Biochemist: What surface does the binder cover on this DUF6457 domain-containing protein from Actinomycetes?
The target sequence is MRGDETEKMAAMNRWLDAVCAELEVDRSVMDANSAALLRLISDVAHGPSRPGAPLTAFLVGLAGASAPGPAAPAVGERIEKVSRLVESWPGAGAPA
The starting binder, a 77-residue minibinder, is MSEDDEDDFLFTIGFILFAMAIAAMQGIDVDRLRERSMRFADKAFADDPDKDEIRRALKRLLDEAARIIEELRRRRS

The predicted pose of the binder on its target:
């Protein structure tokens, strides 16, 4: 049932709407970056560090939002930089 | 218990912390953001049998995020 993945993405989007509304965040930064951020969290959790994955998401958001200029592309650039770091990280499997 | 359930937890918490970082850089009060994040998680995981563990883990992460934000604001003020 290939529609199940589409339904999971729709549920995620409703969740993100609620998070952004609760925290008073403009949805546009989230929309521009949510797919790349989801992939980054997964890659960090399955490679360098599972417990570090949520803080990695925090740090790319913080660094991007701190940069001059519009936040959506600045965050996107930082997500890509950290994704490349994950790809080059030695011992990409987390130790048990 | 399952790795899929823990991945869902990590995604959820990661997005909350990401949104917190964006909102904080837009000038929203960090203590307000921490309180709202905890309240949101209490509702979202209300029926989860591990909700107390989830709540404690989220609180630790929000405390760390708040310290980082306050340090960044000090350096830029």
């Amino acid at each position: 049932m290939r529609g199940d993945e589409t339904e999971k993405m729709a549920a995620m989007n409703r969740w993100l709407d609620a998070v952004c509304a609760e925290l008073e965040v403009d949805r546009s930064v989230m929309d521009a970056n949510s797919a790349a951020l989801l992939r980054l969290i997964s890659d960090v959790a399955h490679g360098p560090s599972r417990p570090g994955a949520p803080l990695t998401a925090f740090l790319v958001g913080l660094a991007g939002a701190s940069a001059p200029g519009p936040a959506a592309p600045a965050v996107g650039e930082r997500i890509e930089k950290v994704s490349r770091l994950v790809e080059s990280w030695p011992g990409a499997g987390a130790p048990a | 218990m399952s790795e899929d359930d823990e991945d869902d937890f990590l995604f959820t918490i990661g997005f909350i912390l990401f949104a917190m970082a964006i909102a904080a850089m837009q000038g929203i009060d960090v203590d307000r953001l921490r309180e709202r994040s905890m309240r949101f998680a209490d509702k979202a995981f209300a029926d989860d049998p591990d909700k107390d563990e989830i709540r404690r883990a989220l609180k630790r992460l929000l405390d760390e995020a708040a310290r980082i934000i306050e340090e960044l604001r000090r350096r830029r003020s």

Structural biologist: A mostly helical, hydrophobic face with charged edges. The binder's first helix lies across it, flanked by the other two. All structures and outcomes here are computed, not measured.

Biochemist: The first variant mutates the binder with F11E and K43R. How does it fare?

Structural biologist: It is predicted to bind more tightly and becomes the running best. In helix 1, Glu11 still touches target Leu38 and Ile41 but leaves Ser42. In helix 2, Arg43 forms a salt bridge with target Glu22, where lysine had no steady partner. That pairing may help, though either mutation could be responsible.

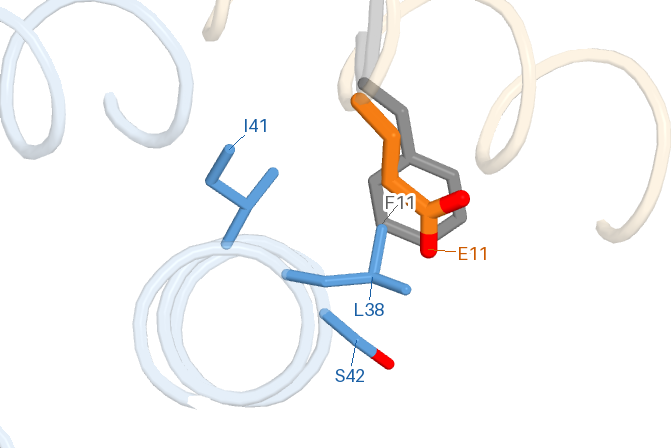
F11E beside target Leu38, Ile41 and Ser42, with the old side chain gray, the new one orange and target residues blue. The close-ups each come from a single predicted structure, whose polar contacts are dashed; the text goes by what most predictions agree on, which may be fewer bonds.

Biochemist: On top of that, L10T, F40L and D48L?

Structural biologist: The calculation favors them, so all three carry forward. Leu40 keeps phenylalanine's contacts with target Trp15, Ala18, Val19 and Glu22 and adds Leu23, while binder Arg39 gains a salt bridge to Glu22. A smaller, flexible side chain may settle better here. Thr10 keeps target Pro54 but loses Arg50, and loop position 48 has no steady contact either way.

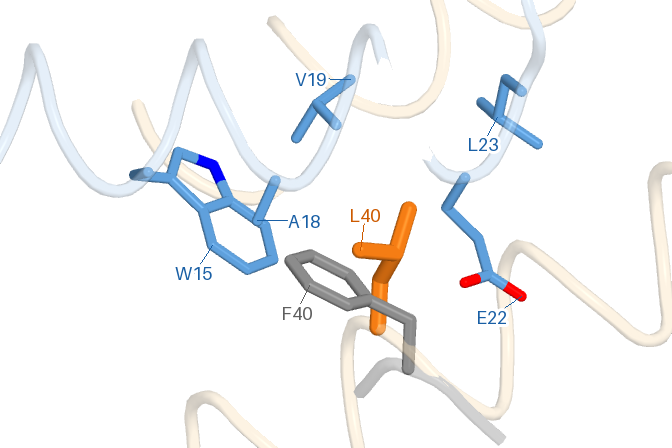
F40L among target Trp15, Ala18, Val19, Glu22 and Leu23.

Biochemist: What about E11Q with L40F?

Structural biologist: That variant is predicted to bind more weakly than the running best. Gln11 adds a hydrogen bond to the backbone of target Leu38, but Phe40 gives up target Leu23, and binder Arg39 loses its salt bridge. This reversal suggests leucine suits position 40 better.

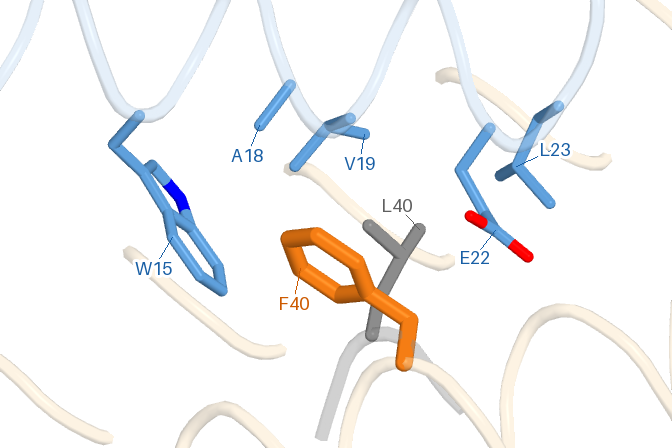
L40F among target Trp15, Ala18, Val19, Glu22 and Leu23.

Biochemist: And A21G with L72W?

Structural biologist: Predicted binding is about the same, so neither is kept. Gly21 only grazes target Phe58, Gly61 and Leu62, against which alanine packed. In helix 3, Trp72 extends beyond target Leu62 to Ala63 and hydrogen-bonds to Ser66. Gains and losses may cancel.

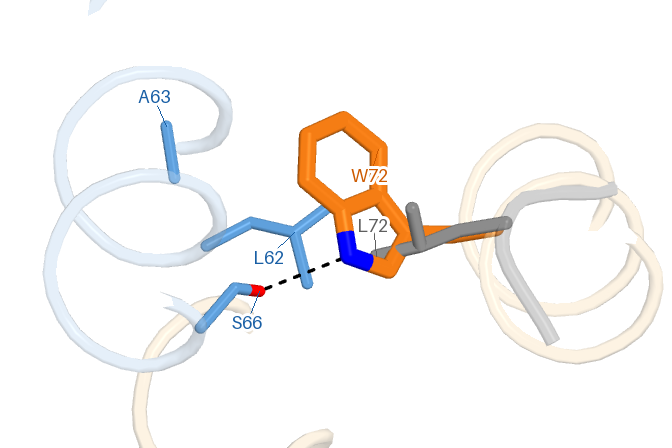
L72W near target Leu62, Ala63 and Ser66.

Biochemist: How do L33V and I68L do?

Structural biologist: The calculation disfavors them. Binder position 33 hardly reaches target Leu23 with either residue. Leu68 holds target Phe58 but loses Leu59, and binder Leu61 and Glu64 slip off target Pro54 and Leu55. The altered branching may unsettle helix 3.

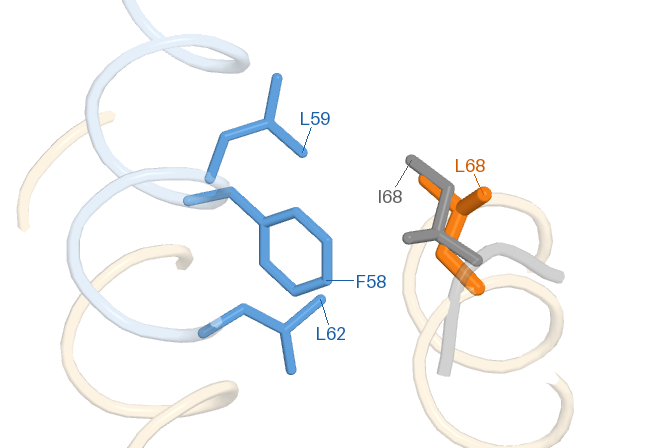
I68L near target Phe58, Leu59 and Leu62.

Biochemist: Suppose we combine F15Y, I16R, M25L and L72R.

Structural biologist: Predicted binding is far weaker, and no reliable complex emerges. In the running best, binder Phe15 sits in a pocket of target Met12, Leu16, Met30, Ser34, Leu37 and Leu38. Binder Ile16 and Leu72 rest on target Trp15 and Leu62, and binder Met25 on Leu62, Ala65 and Ser66. Putting a hydroxyl and two charges on such greasy surfaces is probably costly.

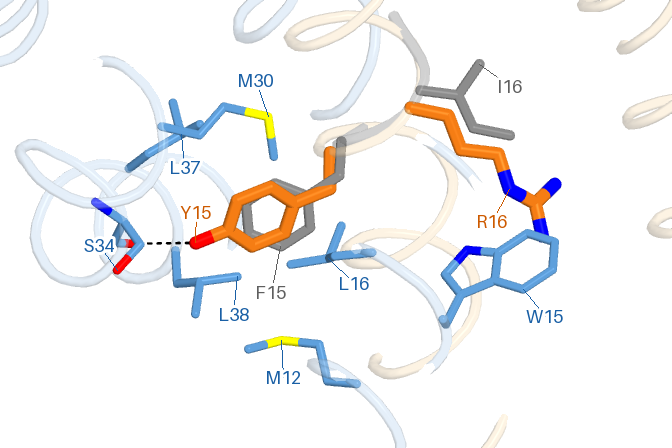
F15Y and I16R with target Met12, Trp15, Leu16, Met30 and Leu38.

Biochemist: What happens with F15L and R36H?

Structural biologist: This pair is predicted to bind more weakly. Leu15 reaches only target Leu16 and Leu38, apparently underfilling the pocket. In helix 2, His36 hydrogen-bonds to target Glu22 but lacks arginine's salt bridge to Glu24.

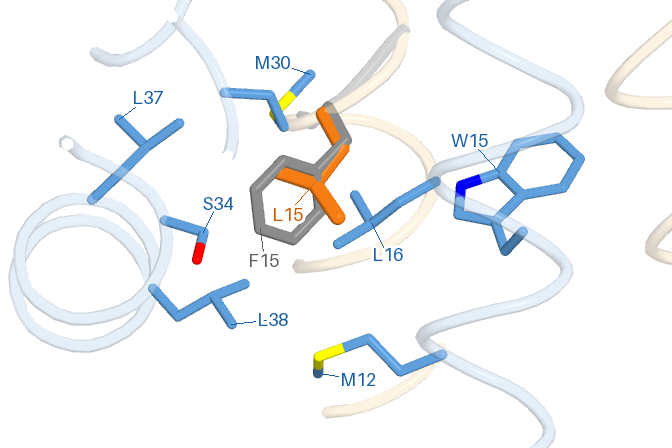
F15L among target Met12, Leu16, Met30, Leu37 and Leu38.

Biochemist: Then F15Q, M25Q, R36Y and A65R?

Structural biologist: They are strongly disfavored by the calculation, which cannot place the binder with confidence. Gln15 would bring a polar amide into the hydrophobic pocket, Tyr36 cannot form a salt bridge with target Glu24, and Arg65 replaces a small alanine lying against target Phe58. Any of these, or Gln25, could contribute.

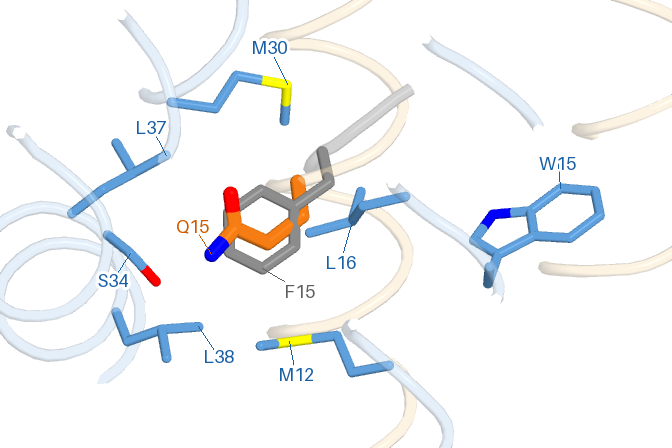
F15Q among target Met12, Leu16, Met30, Leu37 and Leu38.

Biochemist: And F15Y paired with A21Q?

Structural biologist: Binding is predicted to be much weaker, again without a trustworthy arrangement. Besides the pocket's extra hydroxyl, glutamine would need room where binder Ala21 lies close against target Phe58, Gly61 and Leu62. Crowding is plausible, but the two effects cannot be separated.

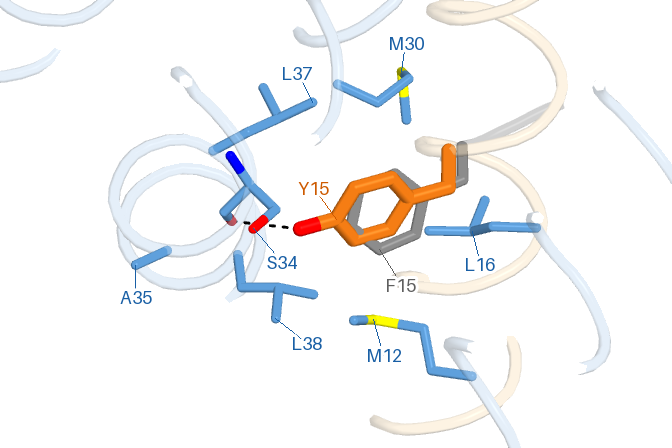
F15Y among target Met12, Leu16, Met30, Ser34 and Leu38.

Biochemist: What do E6F, E11D and L40W give?

Structural biologist: A variant the calculation heavily disfavors. Phe6 trades a salt bridge with target Arg50 for packing, and Asp11 gains one with target Lys8. Trp40 keeps only target Trp15 of leucine's partners, while binder Arg39 loses target Glu22. The large ring probably fits that groove poorly.

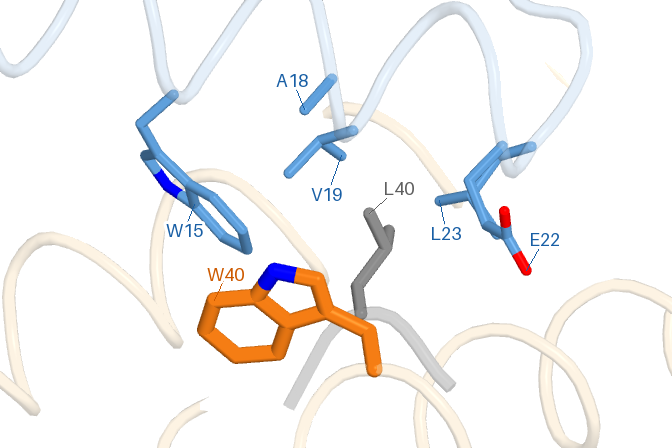
L40W near target Trp15, Ala18, Val19, Glu22 and Leu23.

Biochemist: How about E3S, F15Y, A19M and L40F?

Structural biologist: Together they are predicted to bind far more weakly. Tyr15 keeps the pocket contacts and even hydrogen-bonds to the backbone of target Ser34, and Ser3 gives up only faint contacts. But Met19 swaps target Leu23 for Val19 and Met30, while Phe40 retains only target Trp15. The two bulkier residues may compete for space.

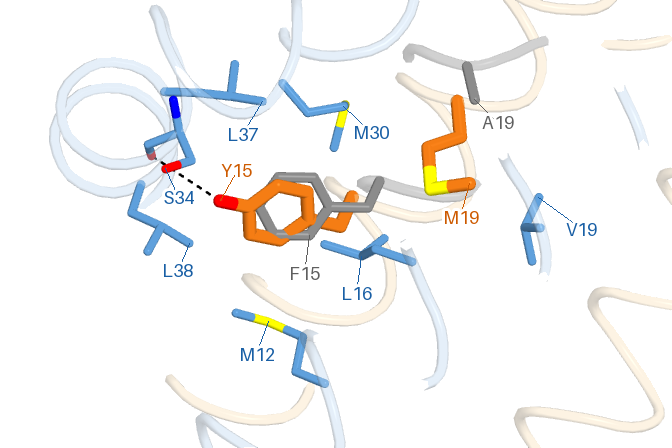
F15Y and A19M with target Met12, Leu16, Val19, Met30 and Ser34.

Biochemist: And F15L, L40I and A65L?

Structural biologist: The calculation disfavors that set. Leu15 again touches just target Leu16 and Leu38, and Ile40 loses target Ala18. Leu65 stays on target Phe58, but binder Leu61 and Glu64 lose their contacts. Both the pocket and helix 3 appear less well packed.

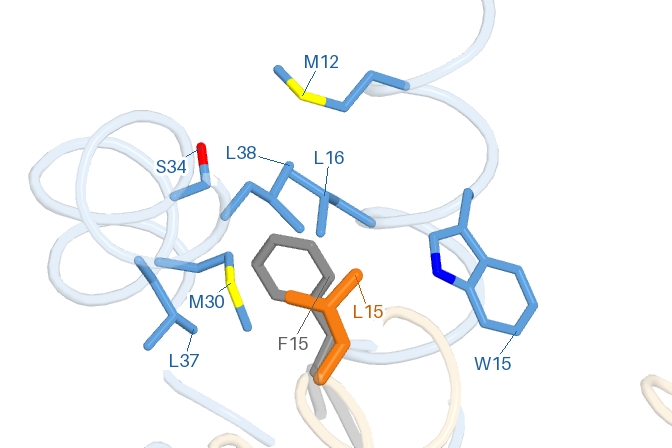
F15L beside target Met12, Leu16, Met30, Leu37 and Leu38.

Biochemist: Where do I13T, M25E and E64K leave us?

Structural biologist: Roughly level in predicted binding, so the running best stands. Thr13 only brushes target Pro54, where isoleucine packed. Glu25 loses target Leu62 but keeps Ala65 and Ser66, and Lys64 stays on target Leu55 despite the reversed charge. These positions seem tolerant.

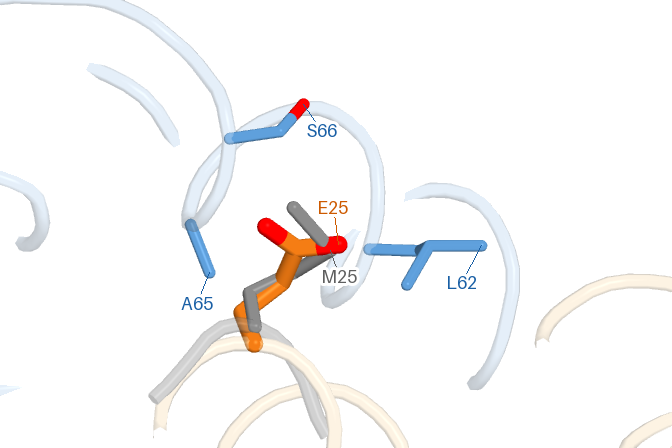
M25E near target Leu62, Ala65 and Ser66.

Biochemist: Consider E6R, A21G, M25A and E64I.

Structural biologist: This variant is predicted to bind more tightly and becomes the running best. Gly21 and Ala25 reduce contact with target Leu62, while binder Phe18 gains target Val60, perhaps because helix 1 settles closer. Ile64 offers target Leu55 a hydrophobic partner. Arg6 replaces a salt bridge with a like charge beside target Arg50, yet binder Thr10 now hydrogen-bonds to Arg50 and binder Glu3 to target His46. No single mutation can take the credit.

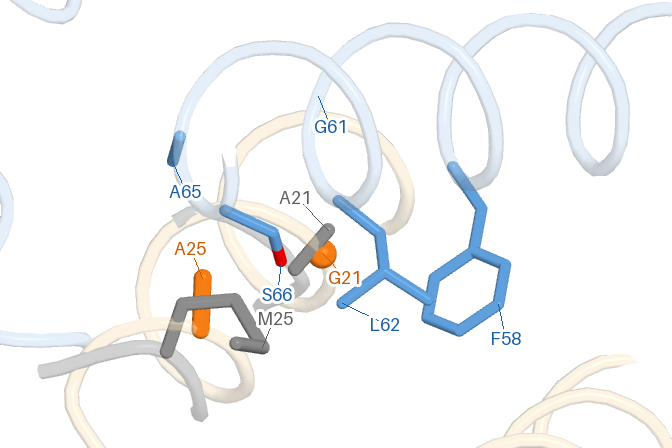
M25A and A21G facing target Phe58, Gly61, Leu62, Ala65 and Ser66.

Biochemist: From there, T10K, A65V and I69P?

Structural biologist: Predicted binding becomes much weaker. Lys10 replaces the hydrogen bond to target Arg50 with another positive charge nearby. Val65 and Pro69 still touch target Phe58, but proline tends to disrupt helices, and binder Ile64 loses target Leu55. Repulsion and distortion may both matter.

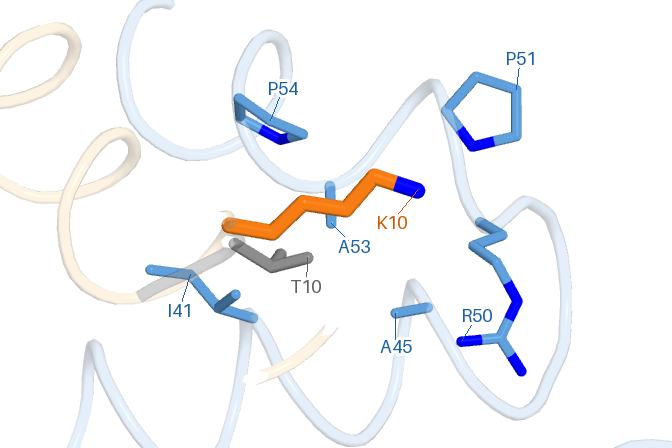
T10K near target Ala45, Arg50, Pro51 and Pro54.

Biochemist: What about T12I and A19G?

Structural biologist: The calculation sees little difference, and they are not kept. Ile12 preserves threonine's packing and backbone hydrogen bond with target Trp15, so the hydroxyl seems dispensable. Gly19 merely skims target Leu23, where alanine packed, and its neighbors.

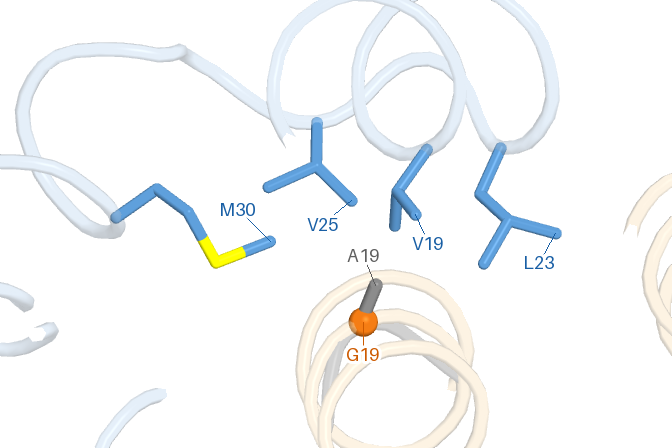
A19G near target Val19, Leu23, Val25 and Met30.

Biochemist: And R6K, R32F, R39K and I68A?

Structural biologist: Predicted binding is essentially unchanged, leaving the running best in place. Lys6 stays against target Arg50, and Lys39 keeps the salt bridge to target Glu22, which binder Arg36 now joins. Phe32 exchanges its salt bridge with target Glu24 for packing. Ala68 loses target Leu59 and most contact with Phe58; the contacts don't explain why that is tolerated when the variant with Leu68 is disfavored.

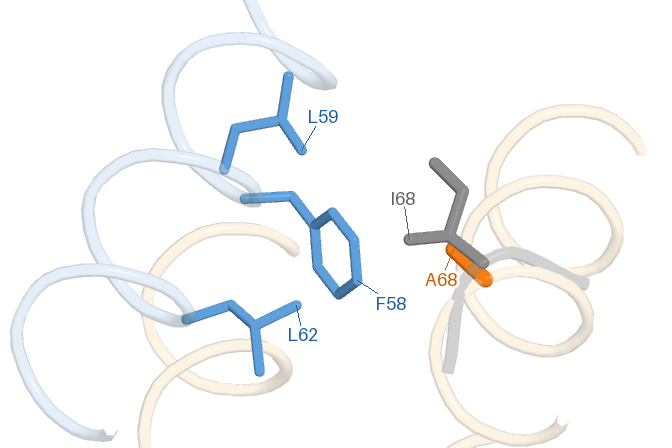
I68A near target Phe58, Leu59 and Leu62.

Biochemist: What comes of T12Y, F18V and G21Y?

Structural biologist: The calculation strongly disfavors them and finds no dependable binding mode. Binder Phe18 normally nestles among target Met30, Leu37, Ala57, Val60, Gly61 and Val75, a space valine probably cannot fill. Tyrosines add bulk at position 12, against target Trp15, and at 21, where target Gly61 and Leu62 seem to leave little room.

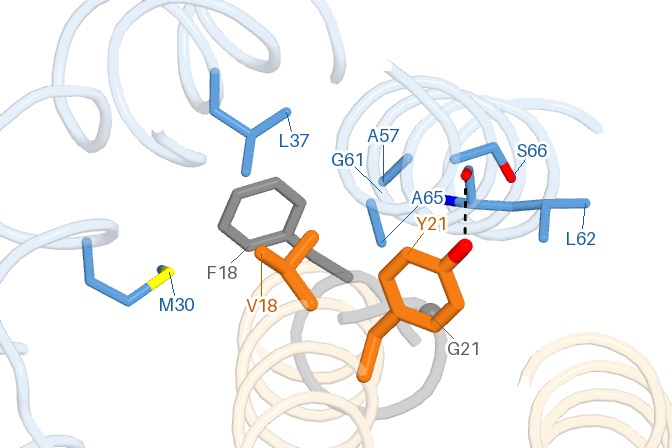
F18V and G21Y with target Met30, Leu37, Ala57, Gly61 and Leu62.

Biochemist: And T10W, R32K and R36K?

Structural biologist: That variant is predicted to bind more weakly. Trp10 spreads over target Arg50, Pro51 and Pro54 but loses threonine's hydrogen bond. Lys32 drops the salt bridge to target Glu24, although Lys36 keeps its own. The added packing apparently fails to repay the lost polar contacts.

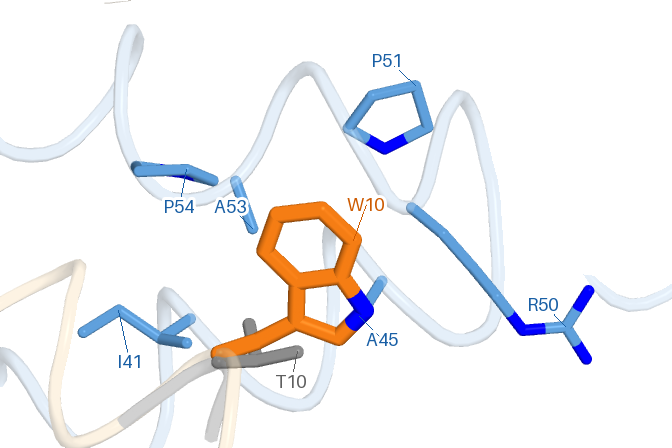
T10W near target Ala45, Arg50, Pro51 and Pro54.

Biochemist: So which design is best overall?

Structural biologist: The one carrying E6R, L10T, F11E, A21G, M25A, F40L, K43R, D48L and E64I. It is predicted to bind far more tightly than the start, with a confidently modelled interface.
Its sequence is MSEDDRDDFTETIGFILFAMGIAAAQGIDVDRLRERSMRLADRAFADLPDKDEIRRALKRLLDIAARIIEELRRRRS

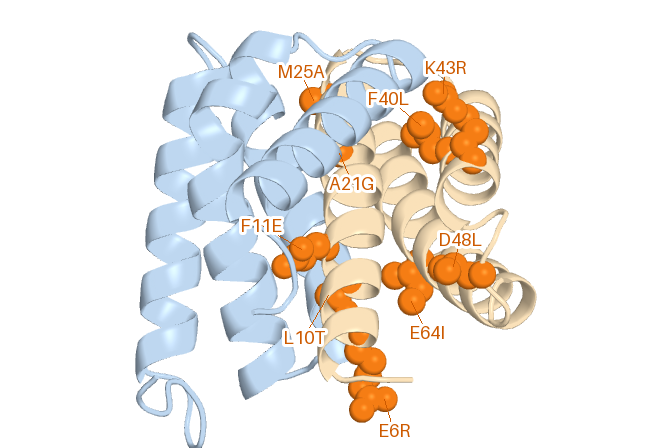
The final complex, with the target pale blue, the binder pale orange and side chains that differ from the start as orange spheres.

Biochemist: What does this target want from a binder?

Structural biologist: The predictions favor phenylalanines at binder positions 15 and 18, filling neighboring hydrophobic pockets, and leucine at 40 beside target Trp15 and Leu23. They favor small residues at 19, 21 and 65, and an intact helix 3 offering nonpolar side chains to target Leu55, Phe58 and Leu62. At the edges, they favor positive residues at binder 36 and 39 for target Glu22 and Glu24, with binder Glu3, Asp7 and Thr10 meeting the target's His46 and Arg50 patch.

Disfavored variants replace either phenylalanine, enlarge position 21, put rings at 40 or insert proline into helix 3. Since mutations always come in groups, these are patterns rather than isolated effects.